# Designing a nanobody against a DUF4376 domain-containing protein

The target was a DUF4376 domain-containing protein from an unclassified Methylobacterium: MAYAYEAHLAAEAGGTTWDGWAVAVNERALTRTLSEVTATLLDARKDSDPWTFADGVDRPLTNDRLKVLSLQIRRHIGVCLAVYNQVAAGIGAGAITTAEVDGAFADVDAIVLKAAS

The starting nanobody, numbered sequentially along its chain: QVQLQESGGGLVQPGGSLRLSCTASESLSILDAVGWYRQISGKERELVARIINTEGYKDYSDSVKGRFTITRDNTKNTVYLQMNSLKRGDTAVYYCNAKRGRRGKVEDIWGQGTQVTVSS

In silico complex, binder last:
Amino acid sequence: MAYAYEAHLAAEAGGTTWDGWAVAVNERALTRTLSEVTATLLDARKDSDPWTFADGVDRPLTNDRLKVLSLQIRRHIGVCLAVYNQVAAGIGAGAITTAEVDGAFADVDAIVLKAAS
Amino acid sequence: QVQLQESGGGLVQPGGSLRLSCTASESLSILDAVGWYRQISGKERELVARIINTEGYKDYSDSVKGRFTITRDNTKNTVYLQMNSLKRGDTAVYYCNAKRGRRGKVEDIWGQGTQVTVSS
């Protein structure tokens, strides 16, 4: 249980990618995402406004694409949780090793990408 | 390990057309983006066109807009670059590139390149 929980936290905090760019997933990123989506809904954000990706580079990001990016962040979090719940159920059944836990969380990026398509 | 194989380069006259192909050794669905860069002699590689996995959004450099078209065929794991109205300035080595995301990091995967020469 403790091992799987730590693997979950590491997979979540490791971030995701979106359209070839590294995307941070942490409390600051979530707060900023909420703020910028809210600003979009209030007509206060411009299509020329930038977003800072995990590589530290600011890039223009249209309001429509910001909405898609925010869903990618949410999807990453949801997939990490879903993988954790499956792994936790397997540990409770005595059916899963730490190597299998690591393997399950290694699949997160592929699952996220498939779900986004 | 994903590998990329280009084909379709060659010699063509100005105003002519070529179609480049890039076949991936694995499904295109595991890649964040697939596209084409080129290296004109004496210059750095530059983006030509790419398809981004989100809804198949396409990104073209200004120099090729309206002349080049990128498409993909997921059943063949292949991305195509249709190059029309070719100019002498399009002469370059064209490289297929894929971007793969893993644990918050982006890997670049490059093909070997294919030469396109526009000359009369």
């Amino acid at each position: 249980m403790a091992y799987a929980y730590e693997a979950h936290l590491a997979a979540e905090a490791g971030g995701t990618t979106w359209d070839g760019w590294a995307v941070a997933v942490n409390e600051r990123a979530l707060t900023r995402t909420l703020s910028e989506v809210t600003a979009t809904l209030l007509d206060a954000r411009k299509d020329s406004d930038p977003w800072t990706f995990a590589d530290g580079v600011d890039r223009p990001l249209t309001n429509d694409r910001l909405k898609v990016l925010s869903l990618q962040i949410r999807r990453h979090i949801g997939v990490c949780l879903a993988v954790y719940n499956q792994v936790a159920a397997g540990i409770g059944a005595g059916a899963i090793t730490t190597a299998e836990v690591d393997g399950a969380f290694a699949d997160v990026d592929a699952i996220v990408l498939k779900a986004a398509s | 390990q994903v590998q990329l194989q280009e084909s379709g380069g060659g010699l063509v006259q100005p105003g002519g057309s070529l179609r480049l192909s890039c076949t991936a050794s694995e499904s295109l669905s595991i890649l964040d983006a697939v596209g084409w860069y080129r290296q004109i002699s004496g210059k750095e590689r530059e983006l030509v066109a790419r398809i981004i996995n989100t809804e198949g959004y396409k990104d073209y450099s200004d120099s090729v807009k309206g002349r080049f078209t990128i498409t993909r065929d997921n059943t063949k794991n292949t991305v195509y670059l249709q190059m029309n109205s070719l100019k002498r300035g399009d002469t370059a080595v064209y490289y297929c590139n894929a971007k793969r995301g893993r644990r918050g990091k982006v890997e670049d995967i490059w093909g070997q390149g294919t030469q396109v020469t526009v000359s009369s």

All structures here were computed, and every verdict on binding is a prediction from a modelled interface, not a measurement.

Mutant 1. Changing the binder's Thr54 to Ile and Val106 to Leu was predicted to destabilize the complex greatly. In CDR2, Thr54 had hydrogen-bonded to target Asp19, which an isoleucine side chain cannot do. In CDR3, Val106 had nestled against target Thr17, Gly20, Trp21 and Ala22, where leucine may be too long. The mutant could not be placed reliably, so both explanations are inferences.

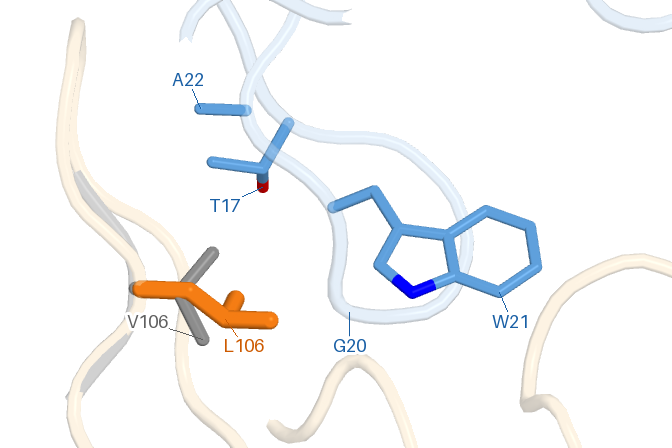
Val106 to Leu, overlaid on the earlier pose near target Thr17, Gly20, Trp21 and Ala22, with the old side chain gray, the new one orange and target residues blue. Throughout, dashed lines are the polar contacts of just the one model drawn; the text follows the consensus of the predictions, so the two can differ.

Mutant 2. With Tyr57 to Asn and Gly104 to Glu, predicted binding was much weaker. The binder's Tyr57, in CDR2, had rested against target Arg65, and asparagine offers far less surface. Gly104, in CDR3, had formed a backbone-to-backbone hydrogen bond with target Gly15, a close approach that glutamate might hinder. No dependable pose emerged.

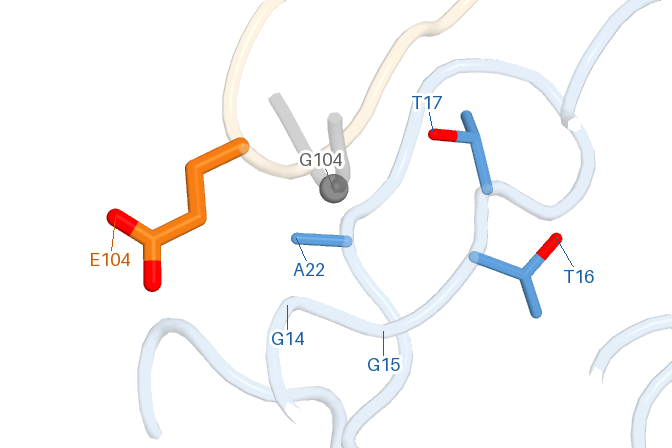
Gly104 to Glu beside target Gly14, Gly15, Thr16 and Thr17.

Mutant 3. Ala33 to Phe with Gly101 to Asp was predicted to be strongly deleterious. The binder's Ala33, in CDR1, had no consistent target contact, and Gly101, in CDR3, only grazed target Thr17 and Asp109. These contacts do not explain the loss, and the new pose was uncertain, though added bulk could have distorted the loops.

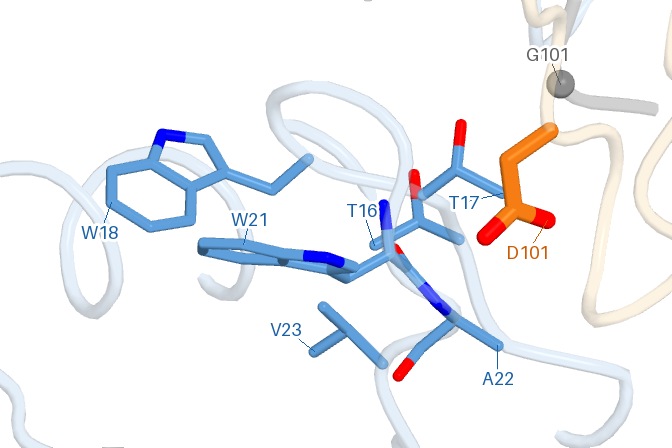
Gly101 to Asp, overlaid on the earlier pose near target Thr16, Thr17 and Trp18.

Mutant 4. Asp32 to Ser and Val106 to Ala made the nanobody far less likely to bind, by the model. Its Asp32, in CDR1, had hydrogen-bonded to target Thr17 and the Gly20 backbone while lying against Asp19 and Gly20. Both changes shortened side chains that met the same stretch of target, plausibly loosening the fit, and the model found no clear placement.

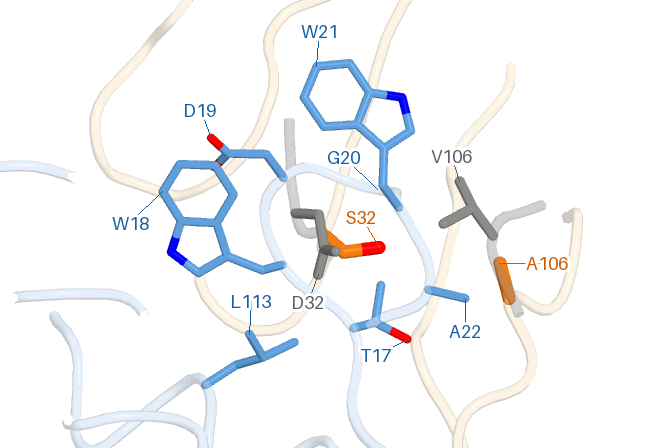
Asp32 to Ser and Val106 to Ala along target Thr17 to Ala22.

Mutant 5. Thr54 to Pro and Arg103 to Phe were together predicted to destabilize the complex severely, leaving its arrangement unresolved. Proline removed the binder hydroxyl available to target Asp19 and would restrict the CDR2 backbone. Arg103, in CDR3, had bonded to target Asp109 through its backbone. Phenylalanine could in principle keep that bond, but lacks a positive charge to complement the acid.

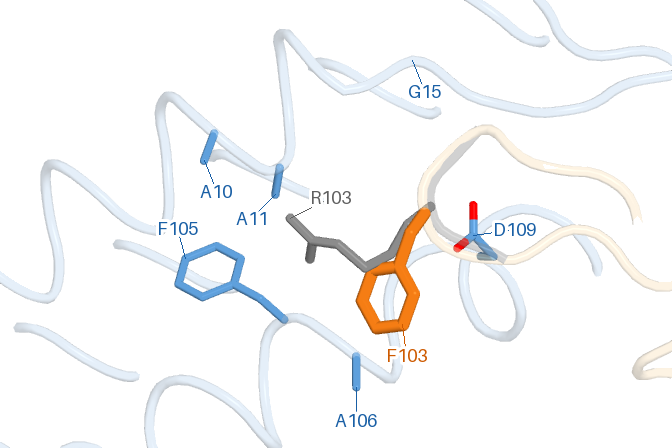
Arg103 to Phe near target Phe105, Ala106 and Asp109.

Mutant 6. Predicted binding fell sharply with Asp32 to Gly and Tyr57 to Arg. Glycine left the binder no side chain to reach target Thr17 and Gly20, while arginine put a positive charge where tyrosine had met target Arg65. Either could have been costly, but there was no trustworthy pose to examine.

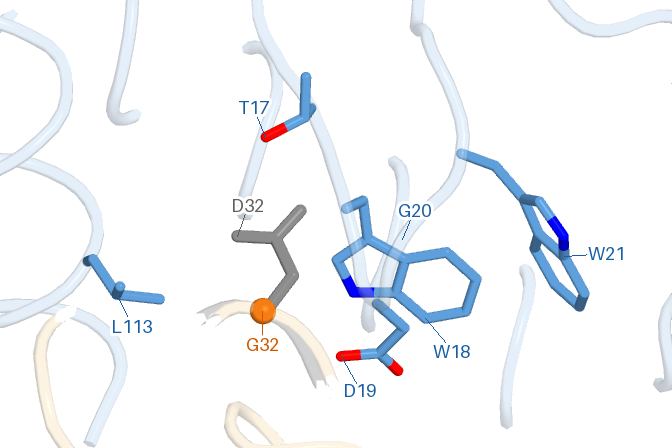
Asp32 to Gly, overlaid on the earlier pose near target Thr17, Asp19 and Gly20.

Mutant 7. Combining Asp32 to His, Gly101 to Asn and Gly104 to Asn was predicted to be highly deleterious. Histidine replaced the binder's hydrogen-bonding carboxylate with a ring, and CDR3 lost two flexible glycines, including the one bonded to target Gly15. The complex was not modelled with confidence, and the three effects cannot be separated.

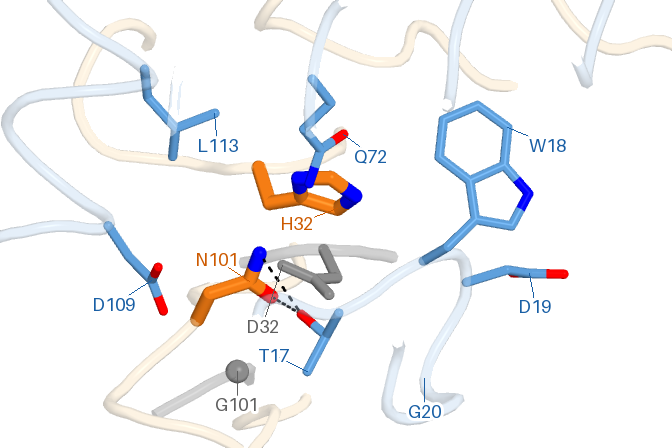
Asp32 to His and Gly101 to Asn near target Thr17, Asp19, Gly20 and Asp109.

Mutant 8. After Ser29 to Trp and Gly104 to Gln, the nanobody was much less likely to bind, by the model. Its Ser29, in CDR1, had only brushed target Leu113. Tryptophan might have crowded that helix, or glutamine the loop at target Gly15, but the placement was too uncertain to tell.

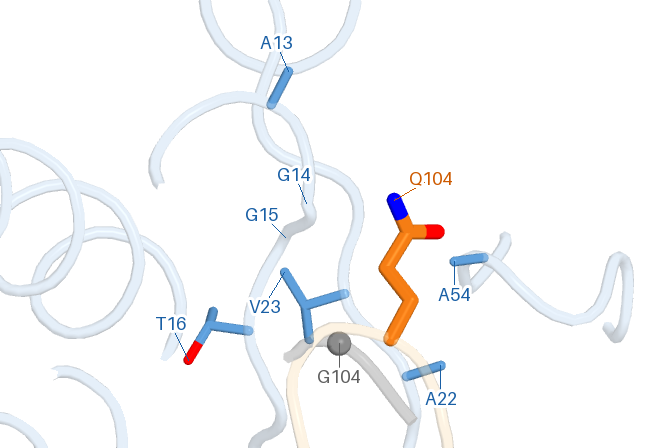
Gly104 to Gln near target Gly14, Gly15 and Thr16.

Mutant 9. Asp32 to Glu with Lys105 to Arg gave weaker predicted binding. Both changes preserved charge. The binder's Asp32 had held target Thr17 and Gly20, whereas Lys105, in CDR3, had made only glancing contact with Thr17. With no reliable new pose, the contacts do not reveal which change mattered.

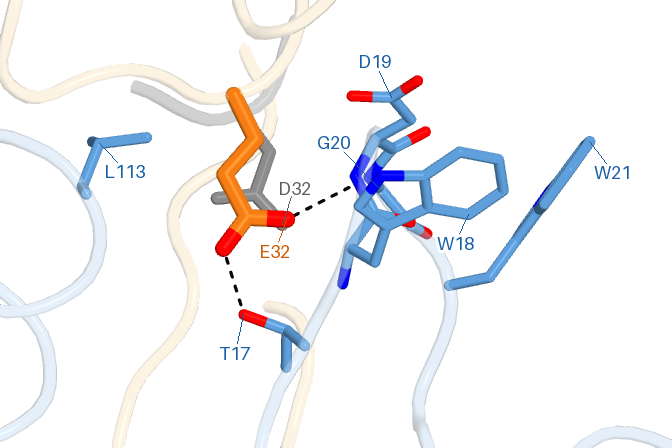
Asp32 to Glu beside target Thr17, Trp18, Asp19 and Gly20.

Mutant 10. Gly104 to Met and Val106 to Thr were predicted to destabilize the complex substantially, and no settled pose was found. Methionine added a long side chain where the binder's backbone had met target Gly15. Threonine kept valine's shape but swapped a methyl for a hydroxyl, perhaps a poor trade against target Trp21 and Ala22.

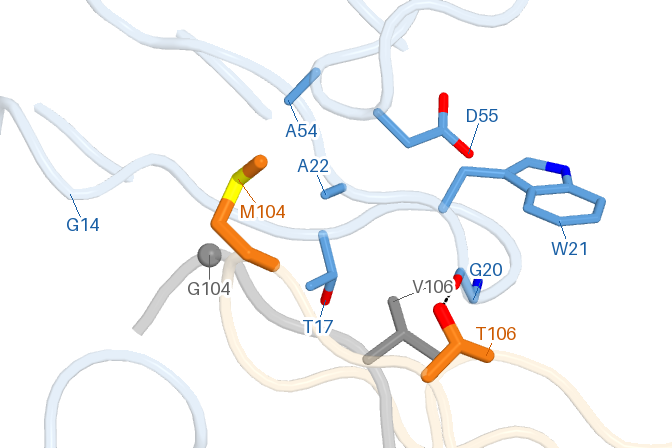
Val106 to Thr and Gly104 to Met near target Gly14, Thr17, Trp21 and Ala22.

Mutant 11. The pairing of Tyr57 to Asp and Arg103 to Tyr was predicted to be deleterious. Aspartate might seem a natural partner for target Arg65, but it gave up the broad ring that had lain there. The binder also lost a positive charge near target Asp109. The pose was doubtful, so no new salt bridge could be established.

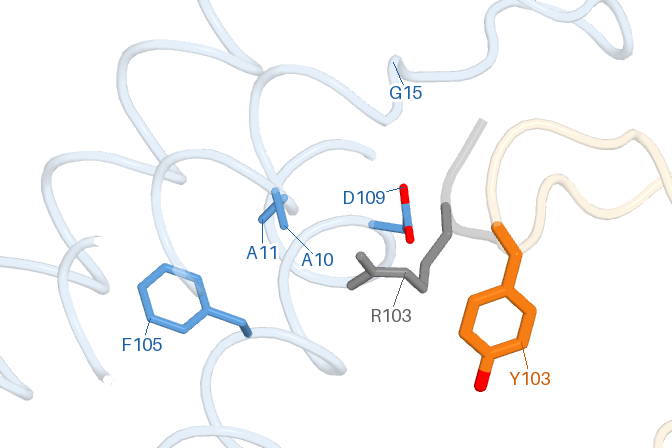
Arg103 to Tyr, overlaid on the earlier pose near target Phe105 and Asp109.

Mutant 12. Predicted binding was far weaker with Asp32 to Gly and Arg50 to Ser. The binder again lost the side chain bonded to target Thr17 and Gly20, along with a CDR2 arginine that had lightly touched target Asp19 and Trp21. Stripping both probably left this stretch poorly held, and the model could not position the mutant convincingly.

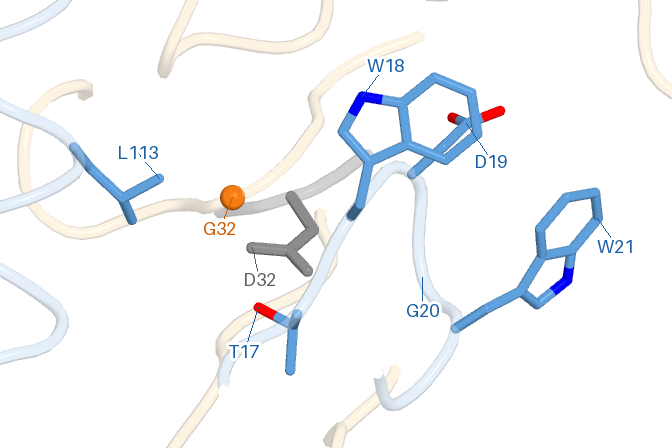
Asp32 to Gly near target Thr17, Asp19, Gly20 and Trp21.

Mutant 13. Ser29 to Thr, Ile52 to Thr and Gly104 to Ser were predicted to stabilize the complex. The binder's Ser104 lay against target Gly15 and hydrogen-bonded to the backbones of Gly14 and Gly15, suggesting that a small polar side chain fits here. Thr52, in CDR2, kept isoleucine's contact with target Asp19, and may suit that acid better. Thr29 still only skimmed target Leu113, while the unchanged Arg50 now pressed against target Trp21. No single change can take the credit; all three were carried forward in the best design so far.

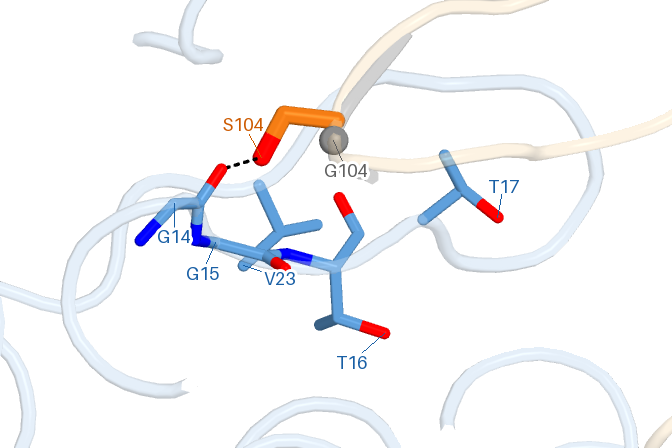
Gly104 to Ser beside target Gly14, Gly15, Thr16 and Thr17.

Mutant 14. Asp32 to Ser with Arg103 to Pro left the nanobody far less likely to bind than the best design so far, by the model. Serine probably could not span the binder's bonds to target Thr17 and Gly20. Proline lacks the backbone NH that could donate a hydrogen bond to target Asp109. The resulting pose was unreliable.

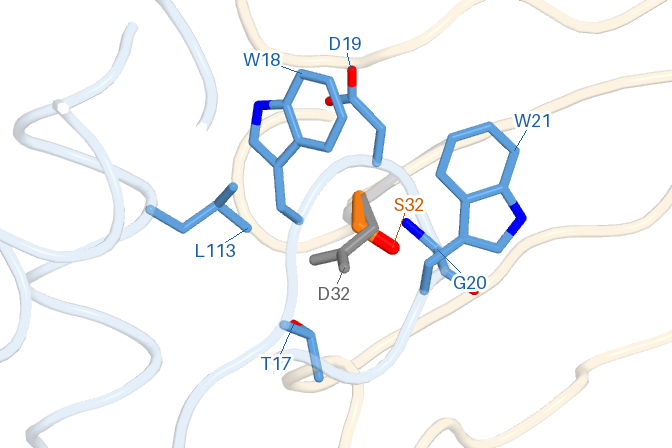
Asp32 to Ser, overlaid on the earlier pose near target Thr17, Asp19 and Gly20.

Mutant 15. Changing Asp32 to Arg and Asn53 to Trp was predicted to be strongly deleterious. Arginine reversed the binder's charge and replaced a hydrogen-bond acceptor with a long donor beside target Thr17 and Gly20. Asn53, in CDR2, had been sitting against target Leu113, where tryptophan may not fit. No credible pose was available to check either idea.

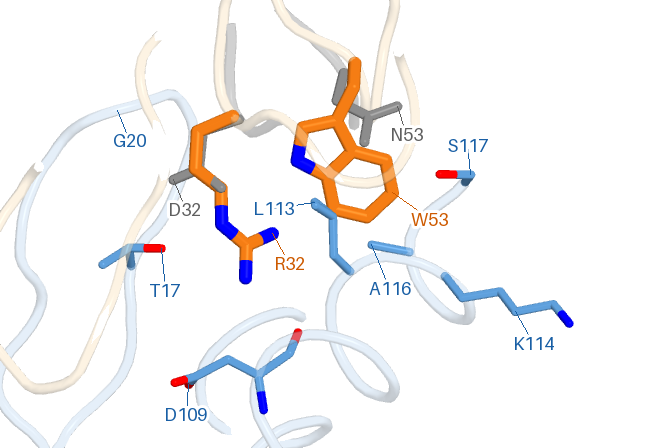
Asp32 to Arg and Asn53 to Trp near target Thr17, Gly20, Leu113 and Ala116.

Mutant 16. With Asp32 to Glu and Ser104 to Gly, predicted binding was stronger. The binder's longer Glu32 kept the hydrogen bonds to target Thr17 and the Gly20 backbone, added one to the Trp18 backbone, and lay along Thr17, Trp18 and Asp19. Gly104 gave up serine's bonds for faint contacts around target Gly15, and Asn53 eased away from target Leu113. Glutamate's reach plausibly outweighed these losses. Since mutant 9 also carried Glu32, its setback may have reflected Arg105 or the different background. Both changes entered the best design so far.

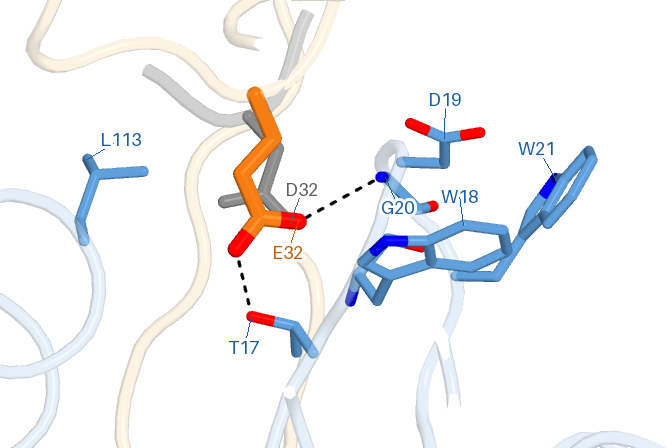
Asp32 to Glu along target Thr17, Trp18, Asp19 and Gly20.

Mutant 17. Leu31 to Ile, Gly101 to Phe and Gly104 to Glu were predicted to destabilize the complex greatly. All three binder positions had made only light contacts: Leu31, in CDR1, with target Leu113, Gly101 with Thr17 and Asp109, and Gly104 with residues including Gly15 and Asp109. The pose became uncertain, perhaps because the glycines had provided clearance or loop flexibility.

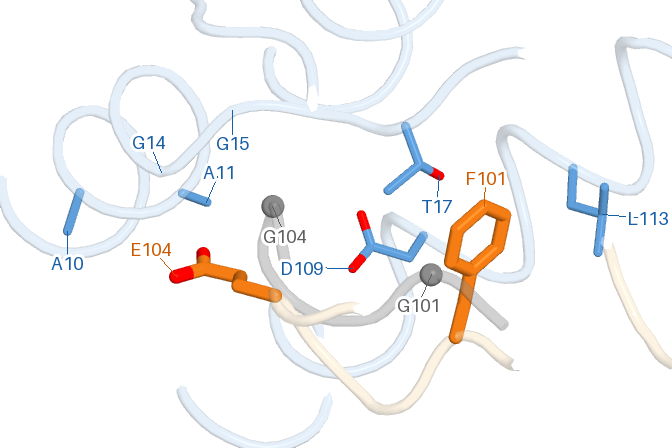
Gly104 to Glu and Gly101 to Phe near target Gly15, Thr17 and Asp109.

Mutant 18. Asn53 to Ile with Arg102 to Tyr was predicted to be beneficial. The binder's Ile53 lost asparagine's slight contact with target Leu113. In CDR3, Tyr102 grazed target Asp109 as arginine had, and also Ala106. These contacts explain little, but the unchanged Glu55 gained a hydrogen bond to target Trp18, so the benefit may have been indirect. Both changes were kept.

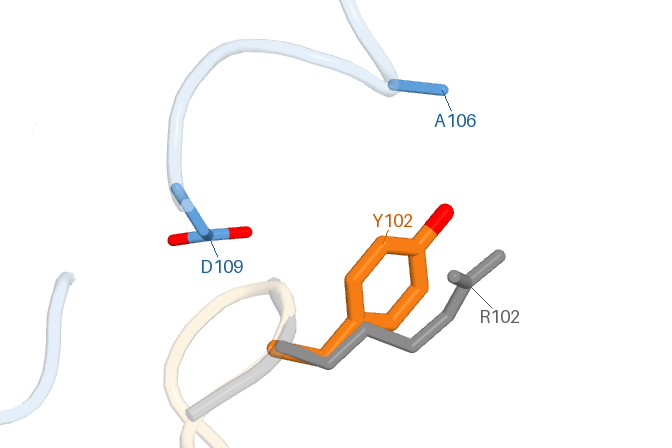
Arg102 to Tyr near target Ala106 and Asp109.

Mutant 18 was the best design overall, carrying Ser29 to Thr, Asp32 to Glu, Ile52 to Thr, Asn53 to Ile and Arg102 to Tyr. Its predicted binding was much stronger than the starting nanobody's, although its interface was modelled with only moderate confidence.

The final sequence: QVQLQESGGGLVQPGGSLRLSCTASESLTILEAVGWYRQISGKERELVARITITEGYKDYSDSVKGRFTITRDNTKNTVYLQMNSLKRGDTAVYYCNAKRGYRGKVEDIWGQGTQVTVSS

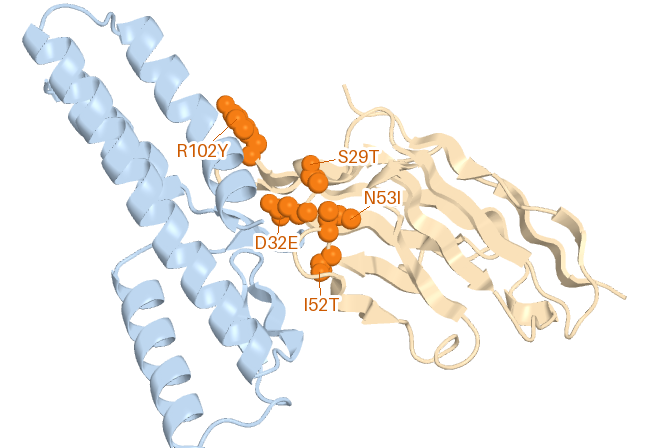
The final complex, with the target pale blue, the binder pale orange and side chains that differ from the start as orange spheres.

The predictions favor a binder that grips the target from Thr17 to Ala22. That calls for an acid at binder position 32, with glutamate in the final design reaching Thr17 and the backbones of Trp18, Asp19 and Gly20, and a compact nonpolar valine at 106 against Thr17, Gly20, Trp21 and Ala22. Around these, the binder's Arg50 bonded to the Asp19 backbone and rested on Trp21, Thr52 met Asp19, Glu55 bonded to Trp18, and Lys99 covered Gly20. On the target's helices, the model favors keeping the binder's aromatic Tyr57 against Arg65, Thr54 against Ala116 and the Arg103 backbone bond to Asp109. Two like-charge pairs remained untested by a change in the final design: binder Arg50 near target Arg65, and binder Glu55 near target Asp19.

The predictions argue against shortening or reversing the acid at binder position 32, replacing Gly101, putting anything larger than serine at 104, or introducing proline at 54 or 103. Because every mutant combined changes, these are patterns across mutants, and no single change was shown to be responsible.